Editing a nanobody against a helix-turn-helix protein

The target is a helix-turn-helix domain-containing protein, and the sequence used here may be just one domain of it. The binding site is mostly helical, with nonpolar side chains set among polar and charged ones.

Target sequence: MKEKKIIDLWRSGLSKNKIAEIYRREYNMQIKIIRSSVRHRHSGRFITNYEALSIVERTVYRYLKGENK

Starting nanobody (VHH): QVQLQESGGGLVQPGGSLRLSCAASGRTSNSIAMSWFRQAPGKEREFVAVAFRLFGTTFYADSVQGRFTVSRDDAKNTVYLQMNSLKPEDTAVYYCAIYLYTSDGELYRYWGQGTQVTVSA

All structures and changes in binding described here come from computation, not from measurement. Residues are numbered sequentially along each chain, not by an antibody scheme.

In the starting model, the binder's CDR2 loop lays Phe52 against target Glu26, Gln30 and Ile33, and Phe55 against a patch that includes target Ile6 and Tyr23. CDR1 and CDR3 gather around target Met29 and Ile33. This design is the first lead, and each trial is made from the current lead and compared with it.

Trial 1, F55Y+Y99L+Y101R, is predicted to be damaging. In the current lead, binder Phe55 occupies its patch, while in CDR3 Tyr99 touches target Ile33 and Tyr101 touches target Arg25 and Met29. The edits add a hydroxyl to one ring and remove the other two rings. The variant cannot be placed reliably on the target, so its contacts are unknown.

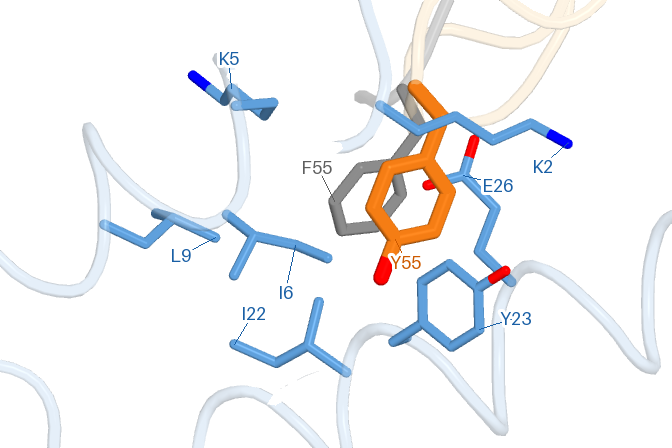
The F55Y site near target Ile6, Tyr23 and Glu26, with the old side chain in gray, the new one in orange and target residues in blue. Each close-up shows one of several predicted models, with close polar atoms joined by dashes; some don't hold up in repeat predictions, and the text doesn't count them.

Trial 2 makes Y101R alone, and predicted binding is improved. The binder's arginine lies against target Arg25 and Met29, as the tyrosine did. Its long aliphatic stem may suit methionine, but it also brings two positive charges together, so the contacts do not readily explain the gain. Y101R is carried forward, and its result suggests that the previous loss involves F55Y, Y99L or both.

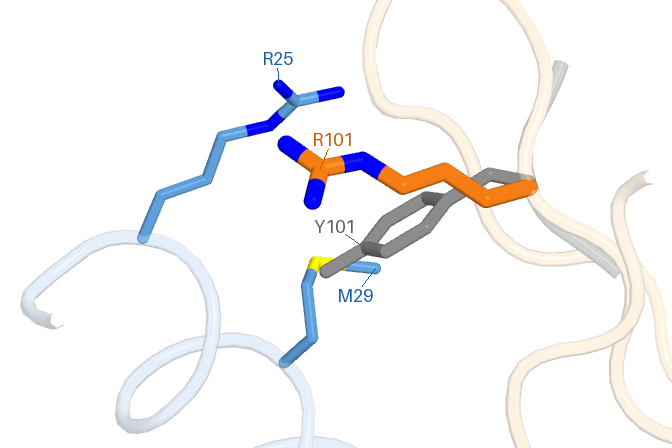
Y101R beside target Arg25 and Met29.

Trial 3, F55M+F59I+R109Y, is predicted to be very harmful. In the current lead's CDR2, Phe55 meets target Ile6, Tyr23, Glu26 and Tyr27, and Phe59 meets target Ile34 and Ile55. CDR3 Arg109 only grazes target Ser36 and Ser37. No dependable model of the new complex emerges. Methionine and isoleucine are nonpolar but may be poor substitutes for flat rings, although the three edits cannot be judged separately.

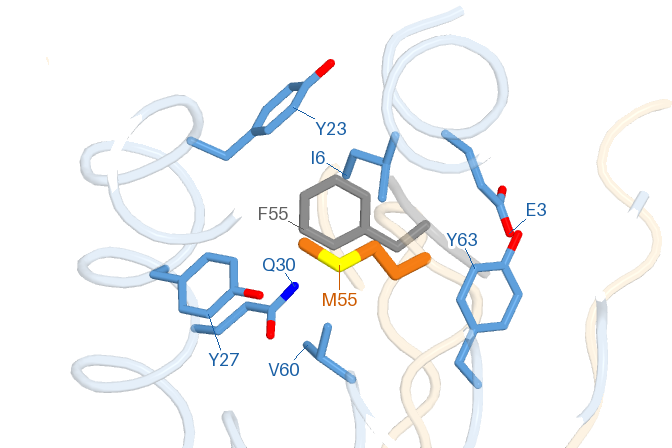
F55M with target Ile6, Tyr23, Tyr27 and Tyr63.

In trial 4, the I32M+L107F+R109N variant is predicted to bind much more weakly. Binder Ile32 in CDR1 and Leu107 in CDR3 both rest on target Met29 and Ile33, with Leu107 also reaching target Lys32. Longer or bulkier side chains might crowd this shared surface, but the variant's position is uncertain, and losing binder Arg109 could also matter.

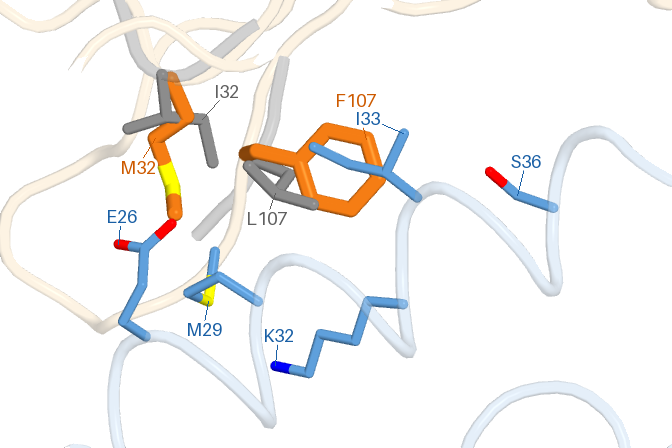
L107F and I32M near target Met29, Lys32 and Ile33.

Trial 5, I32V+R53Q+T57N, is predicted to be advantageous. In CDR2, Thr57 lay against target Thr59, Val60 and Tyr63, whereas Asn57 hydrogen-bonds to target Gln30. Amides can both donate and accept hydrogen bonds, so this pairing is a plausible contributor, though it is not tested alone. The binder's smaller Val32 keeps target Met29 but loses Ile33, and binder position 53 has no lasting contact before or after. Binder Arg101 also stops leaning on target Arg25. All three edits enter the current lead.

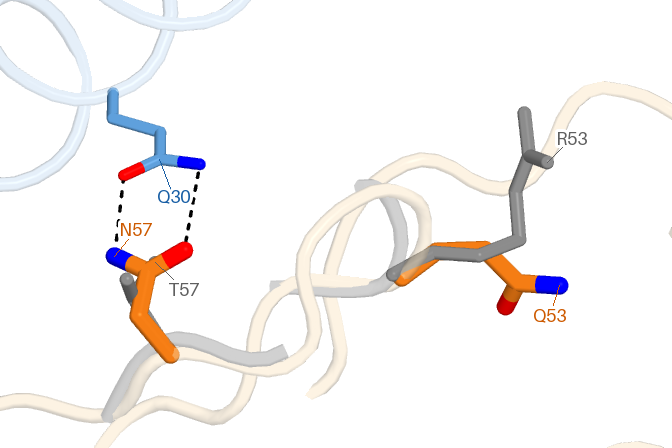
T57N and R53Q, shown with target Gln30.

Trial 6 introduces F52N+F55Y+F59I, and predicted binding is greatly reduced. All three CDR2 phenylalanines change at once. In the current lead, Phe52 covers target Gln30, Ile33 and Ile34, Phe55 sits by target Lys2, Lys5, Tyr23 and Glu26, and Phe59 touches target Ile34 and His42. Lost nonpolar coverage is a reasonable explanation, but there is no trustworthy structure to confirm it.

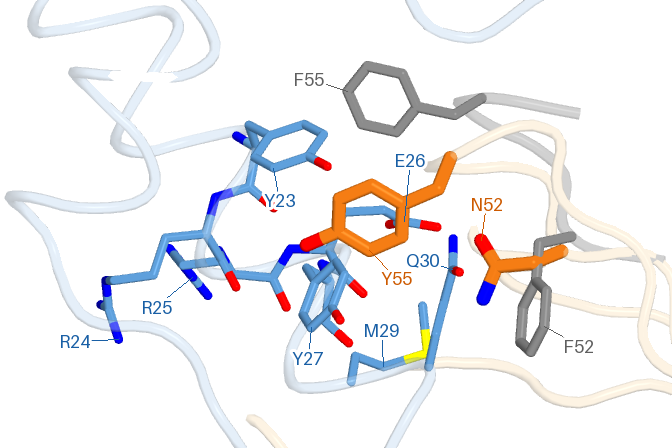
F55Y and F52N near target Tyr23, Glu26 and Gln30.

Trial 7, V32K+F55R+Y99L, is predicted to be severely damaging. Positive charges replace binder Val32, which touches target Met29, and binder Phe55, which lies near target Lys2 and Lys5. Binder Tyr99 also gives up its ring against target Ile33. Charge repulsion and the cost of burying charged groups may both contribute, though the new contacts cannot be established.

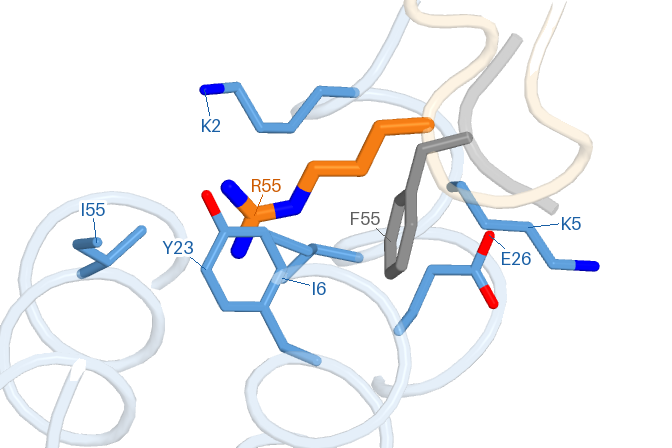
F55R among target Lys2, Lys5, Tyr23 and Glu26.

Trial 8 makes the single edit F52Y, which is predicted to be very harmful. Only a hydroxyl is added to the binder ring that covers target Gln30, Ile33 and Ile34, yet the variant has no convincing placement. The likely inference is that this snug site offers the hydroxyl too little room or no hydrogen-bond partner. A chemically conservative edit can still be costly.

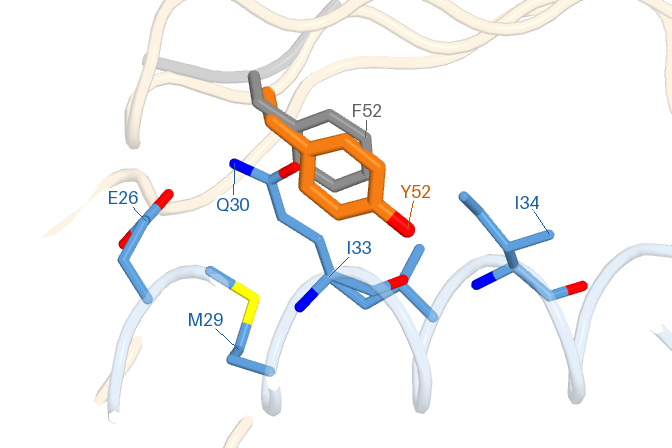
F52Y beside target Gln30, Ile33 and Ile34.

With S31T+V32I+Y108L in trial 9, the nanobody is predicted to bind more tightly. Binder position 32 returns to isoleucine and trades target Met29 for Ile33, a pairing of two branched nonpolar side chains. Binder positions 31 in CDR1 and 108 in CDR3 make no consistent contact in either form. Farther away, binder Leu54 gains target Lys2, and Phe55 gains both packing and a backbone hydrogen bond with target Tyr63. The edits may act indirectly by adjusting how the loops sit, and all three are kept.

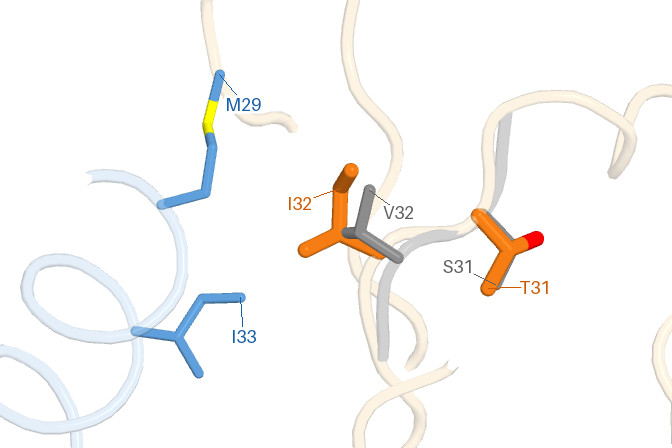
V32I and S31T, shown with target Met29 and Ile33.

Trial 10, F52Q+L54D+N57G, sharply reduces predicted binding. The binder loses the Phe52 ring and the Asn57 side chain, at a position that now hydrogen-bonds to target Gln30 and Thr59. Binder Leu54, which rests on target Lys2 and Glu26, becomes an acid that the glutamate could repel. The modelled complex is too uncertain to distinguish these possible causes.

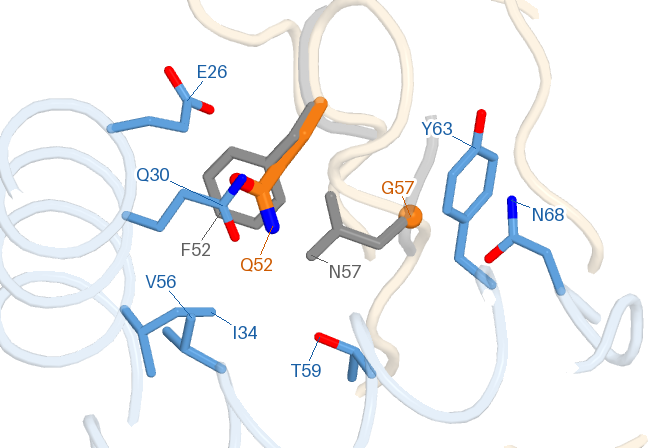
F52Q and N57G near target Gln30, Ile34 and Thr59.

Trial 11, L54E+T58L+F59Y, is predicted to be highly damaging. Binder Glu54 forms a salt bridge with target Lys5, but Leu58 loses both hydrogen bonds that Thr58 made to target Asn68. Binder Phe59 touched target Ile34, Val38, Ile55 and Thr59, and Tyr59 retains only Ile34. The nanobody shifts, and its Phe55 loses target Ile6, Val60 and the bond to Tyr63. One new salt bridge apparently cannot repay such widespread losses.

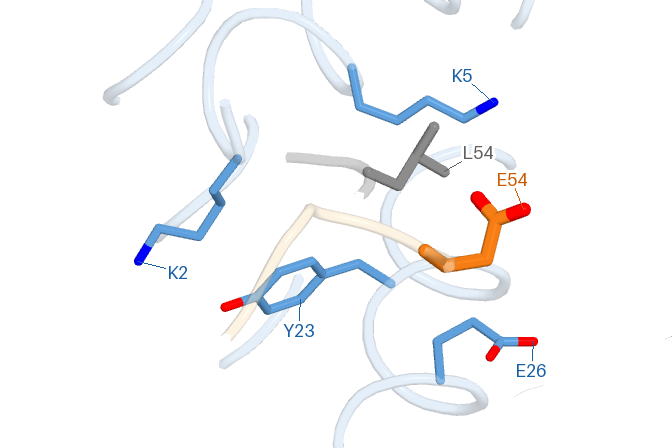
L54E with target Lys2, Lys5 and Glu26.

In trial 12, R109Y alone is predicted to make binding much weaker. Binder Arg109 only brushes target Ser36, and the tyrosine finds no stable contact. However, the nanobody moves on the target, and its Tyr99 loses a hydrogen bond to target Ser37. The arginine may therefore help hold CDR3 in position, a role that its direct contacts would not reveal.

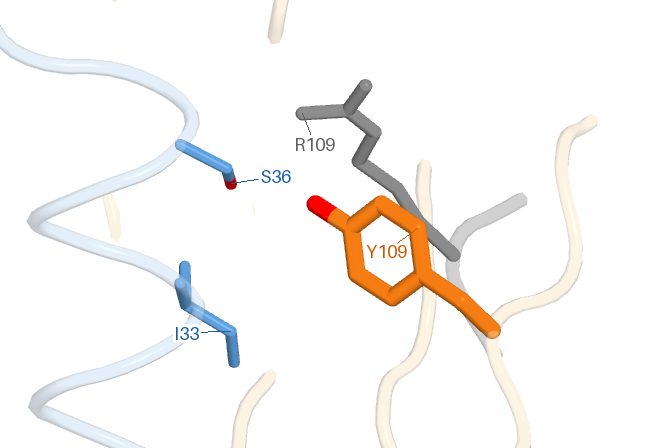
R109Y near target Ile33 and Ser36.

Trial 13 brings F55E+T58A+R101T, and predicted binding falls steeply. Binder Phe55 is now surrounded by target Ile6, Tyr23, Glu26, Tyr27, Val60 and Tyr63, a largely nonpolar setting with one acid, which probably suits glutamate poorly. The other edits remove the hydroxyl that bonds to target Asn68 and shorten the side chain on target Met29. Without a reliable arrangement for the variant, their shares remain unknown.

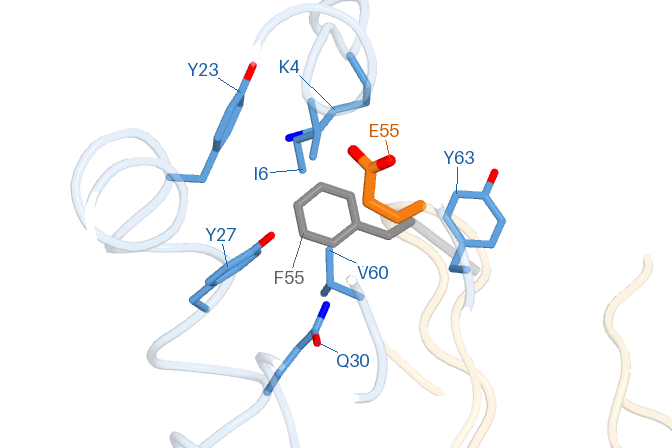
F55E among target Ile6, Tyr23, Tyr27, Val60 and Tyr63.

Trial 14, L107I, is predicted to be tolerated, with binding about unchanged. Both isomers contact target Met29, Lys32 and Ile33, which suggests that this spot accepts either branching pattern. Elsewhere, binder Ile32 gains target Met29, while framework Glu44 loses its salt bridge to target Arg39. The current lead keeps Leu107.

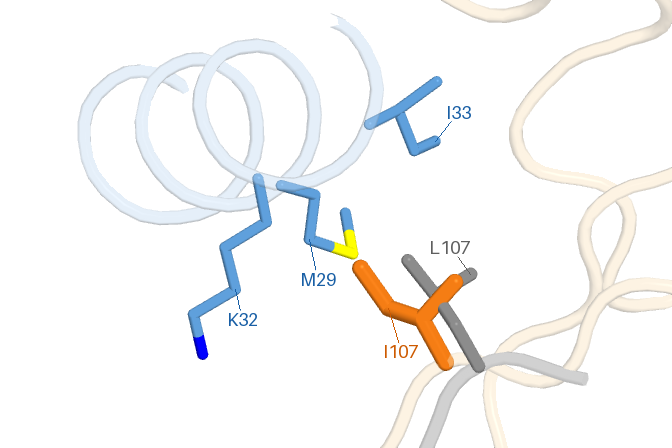
L107I beside target Met29, Lys32 and Ile33.

Trial 15, F52T+N57E+Y99V, is predicted to be strongly harmful. Small branched side chains replace two binder rings that touch target Ile33, and the Tyr99 hydroxyl is no longer available to target Ser37. An acid also replaces the neutral amide facing target Gln30. Each change could loosen the fit, but the variant cannot be positioned with confidence.

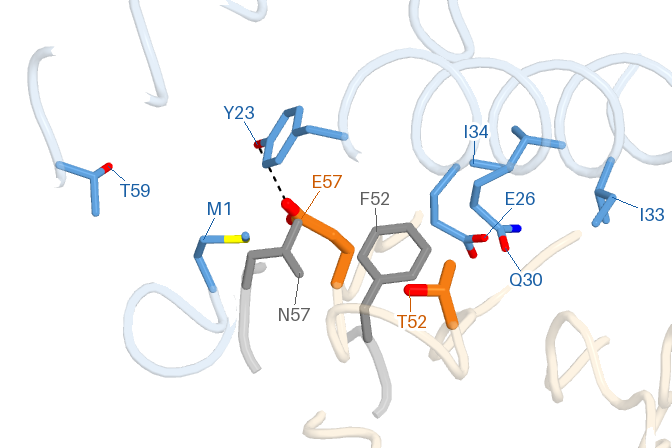
N57E and F52T near target Gln30, Ile33, Ile34 and Thr59.

In trial 16, the F55I+G56L+R101Y variant is predicted to bind far more weakly. Binder Ile55 keeps target Tyr23, Glu26 and Tyr27 but loses Ile6, Val60 and Tyr63. Binder Leu56 touches target Met1 and lacks the backbone bond that Gly56 made to target Asn68. Binder Tyr101 leaves target Met29 and only skims Arg25, while binder Leu54 and Leu107 lose target Lys2 and Met29, respectively. The cost seems to be spread over both loops.

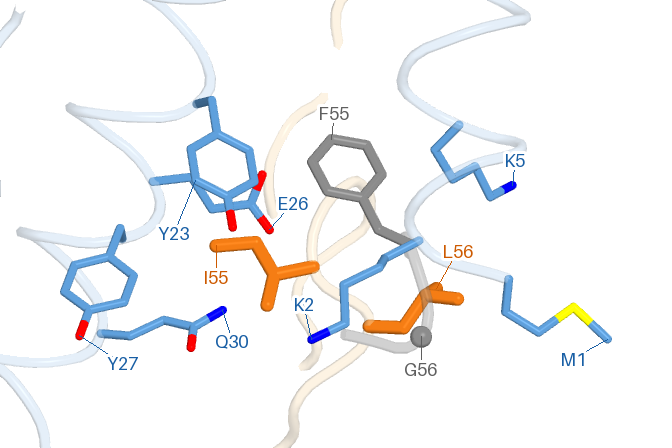
F55I and G56L with target Met1, Tyr23, Glu26 and Tyr27.

The best design overall is the lead from trial 9. It differs from the start by S31T+R53Q+T57N+Y101R+Y108L and is predicted to bind much more tightly, with moderate confidence in its modelled interface.

Final sequence: QVQLQESGGGLVQPGGSLRLSCAASGRTSNTIAMSWFRQAPGKEREFVAVAFQLFGNTFYADSVQGRFTVSRDDAKNTVYLQMNSLKPEDTAVYYCAIYLRTSDGELLRYWGQGTQVTVSA

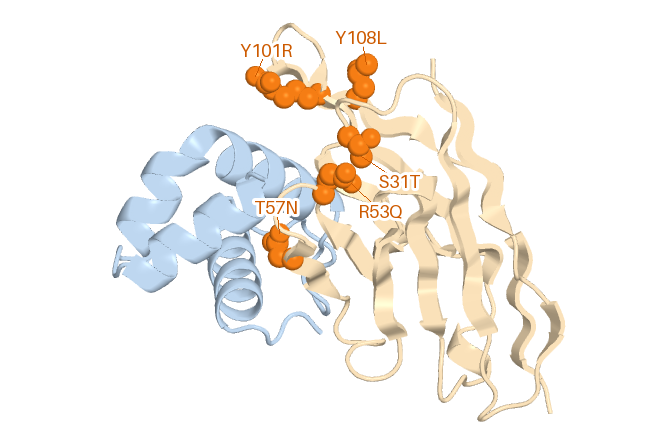
The whole final complex, with the target in pale blue, the binder in pale orange and side chains that differ from the start as orange spheres.

Against this target, the predictions favor an interface carried largely by CDR2. Binder Phe52 covers target Gln30, Ile33 and Ile34, Phe55 sits among target Tyr23, Tyr27 and Tyr63, and Phe59 reaches target Ile34 and Ile55. The case for phenylalanine is clearest at position 52, since the other two change only alongside further edits. Around these rings, the models favor hydrogen bonds from binder Asn57 to target Gln30 and Thr59, and from binder Gly56 and Thr58 to target Asn68.

Around target Met29 and Ile33, the favored binder has branched aliphatic side chains at 32 and 107, tyrosine at 99 and arginine at 101. It also keeps Arg109, despite that residue's slight contact. The predictions argue against adding a hydroxyl to binder Phe52 and, less directly, against shrinking the interface rings, placing charges on the nonpolar patches or giving up the CDR2 hydrogen bonds.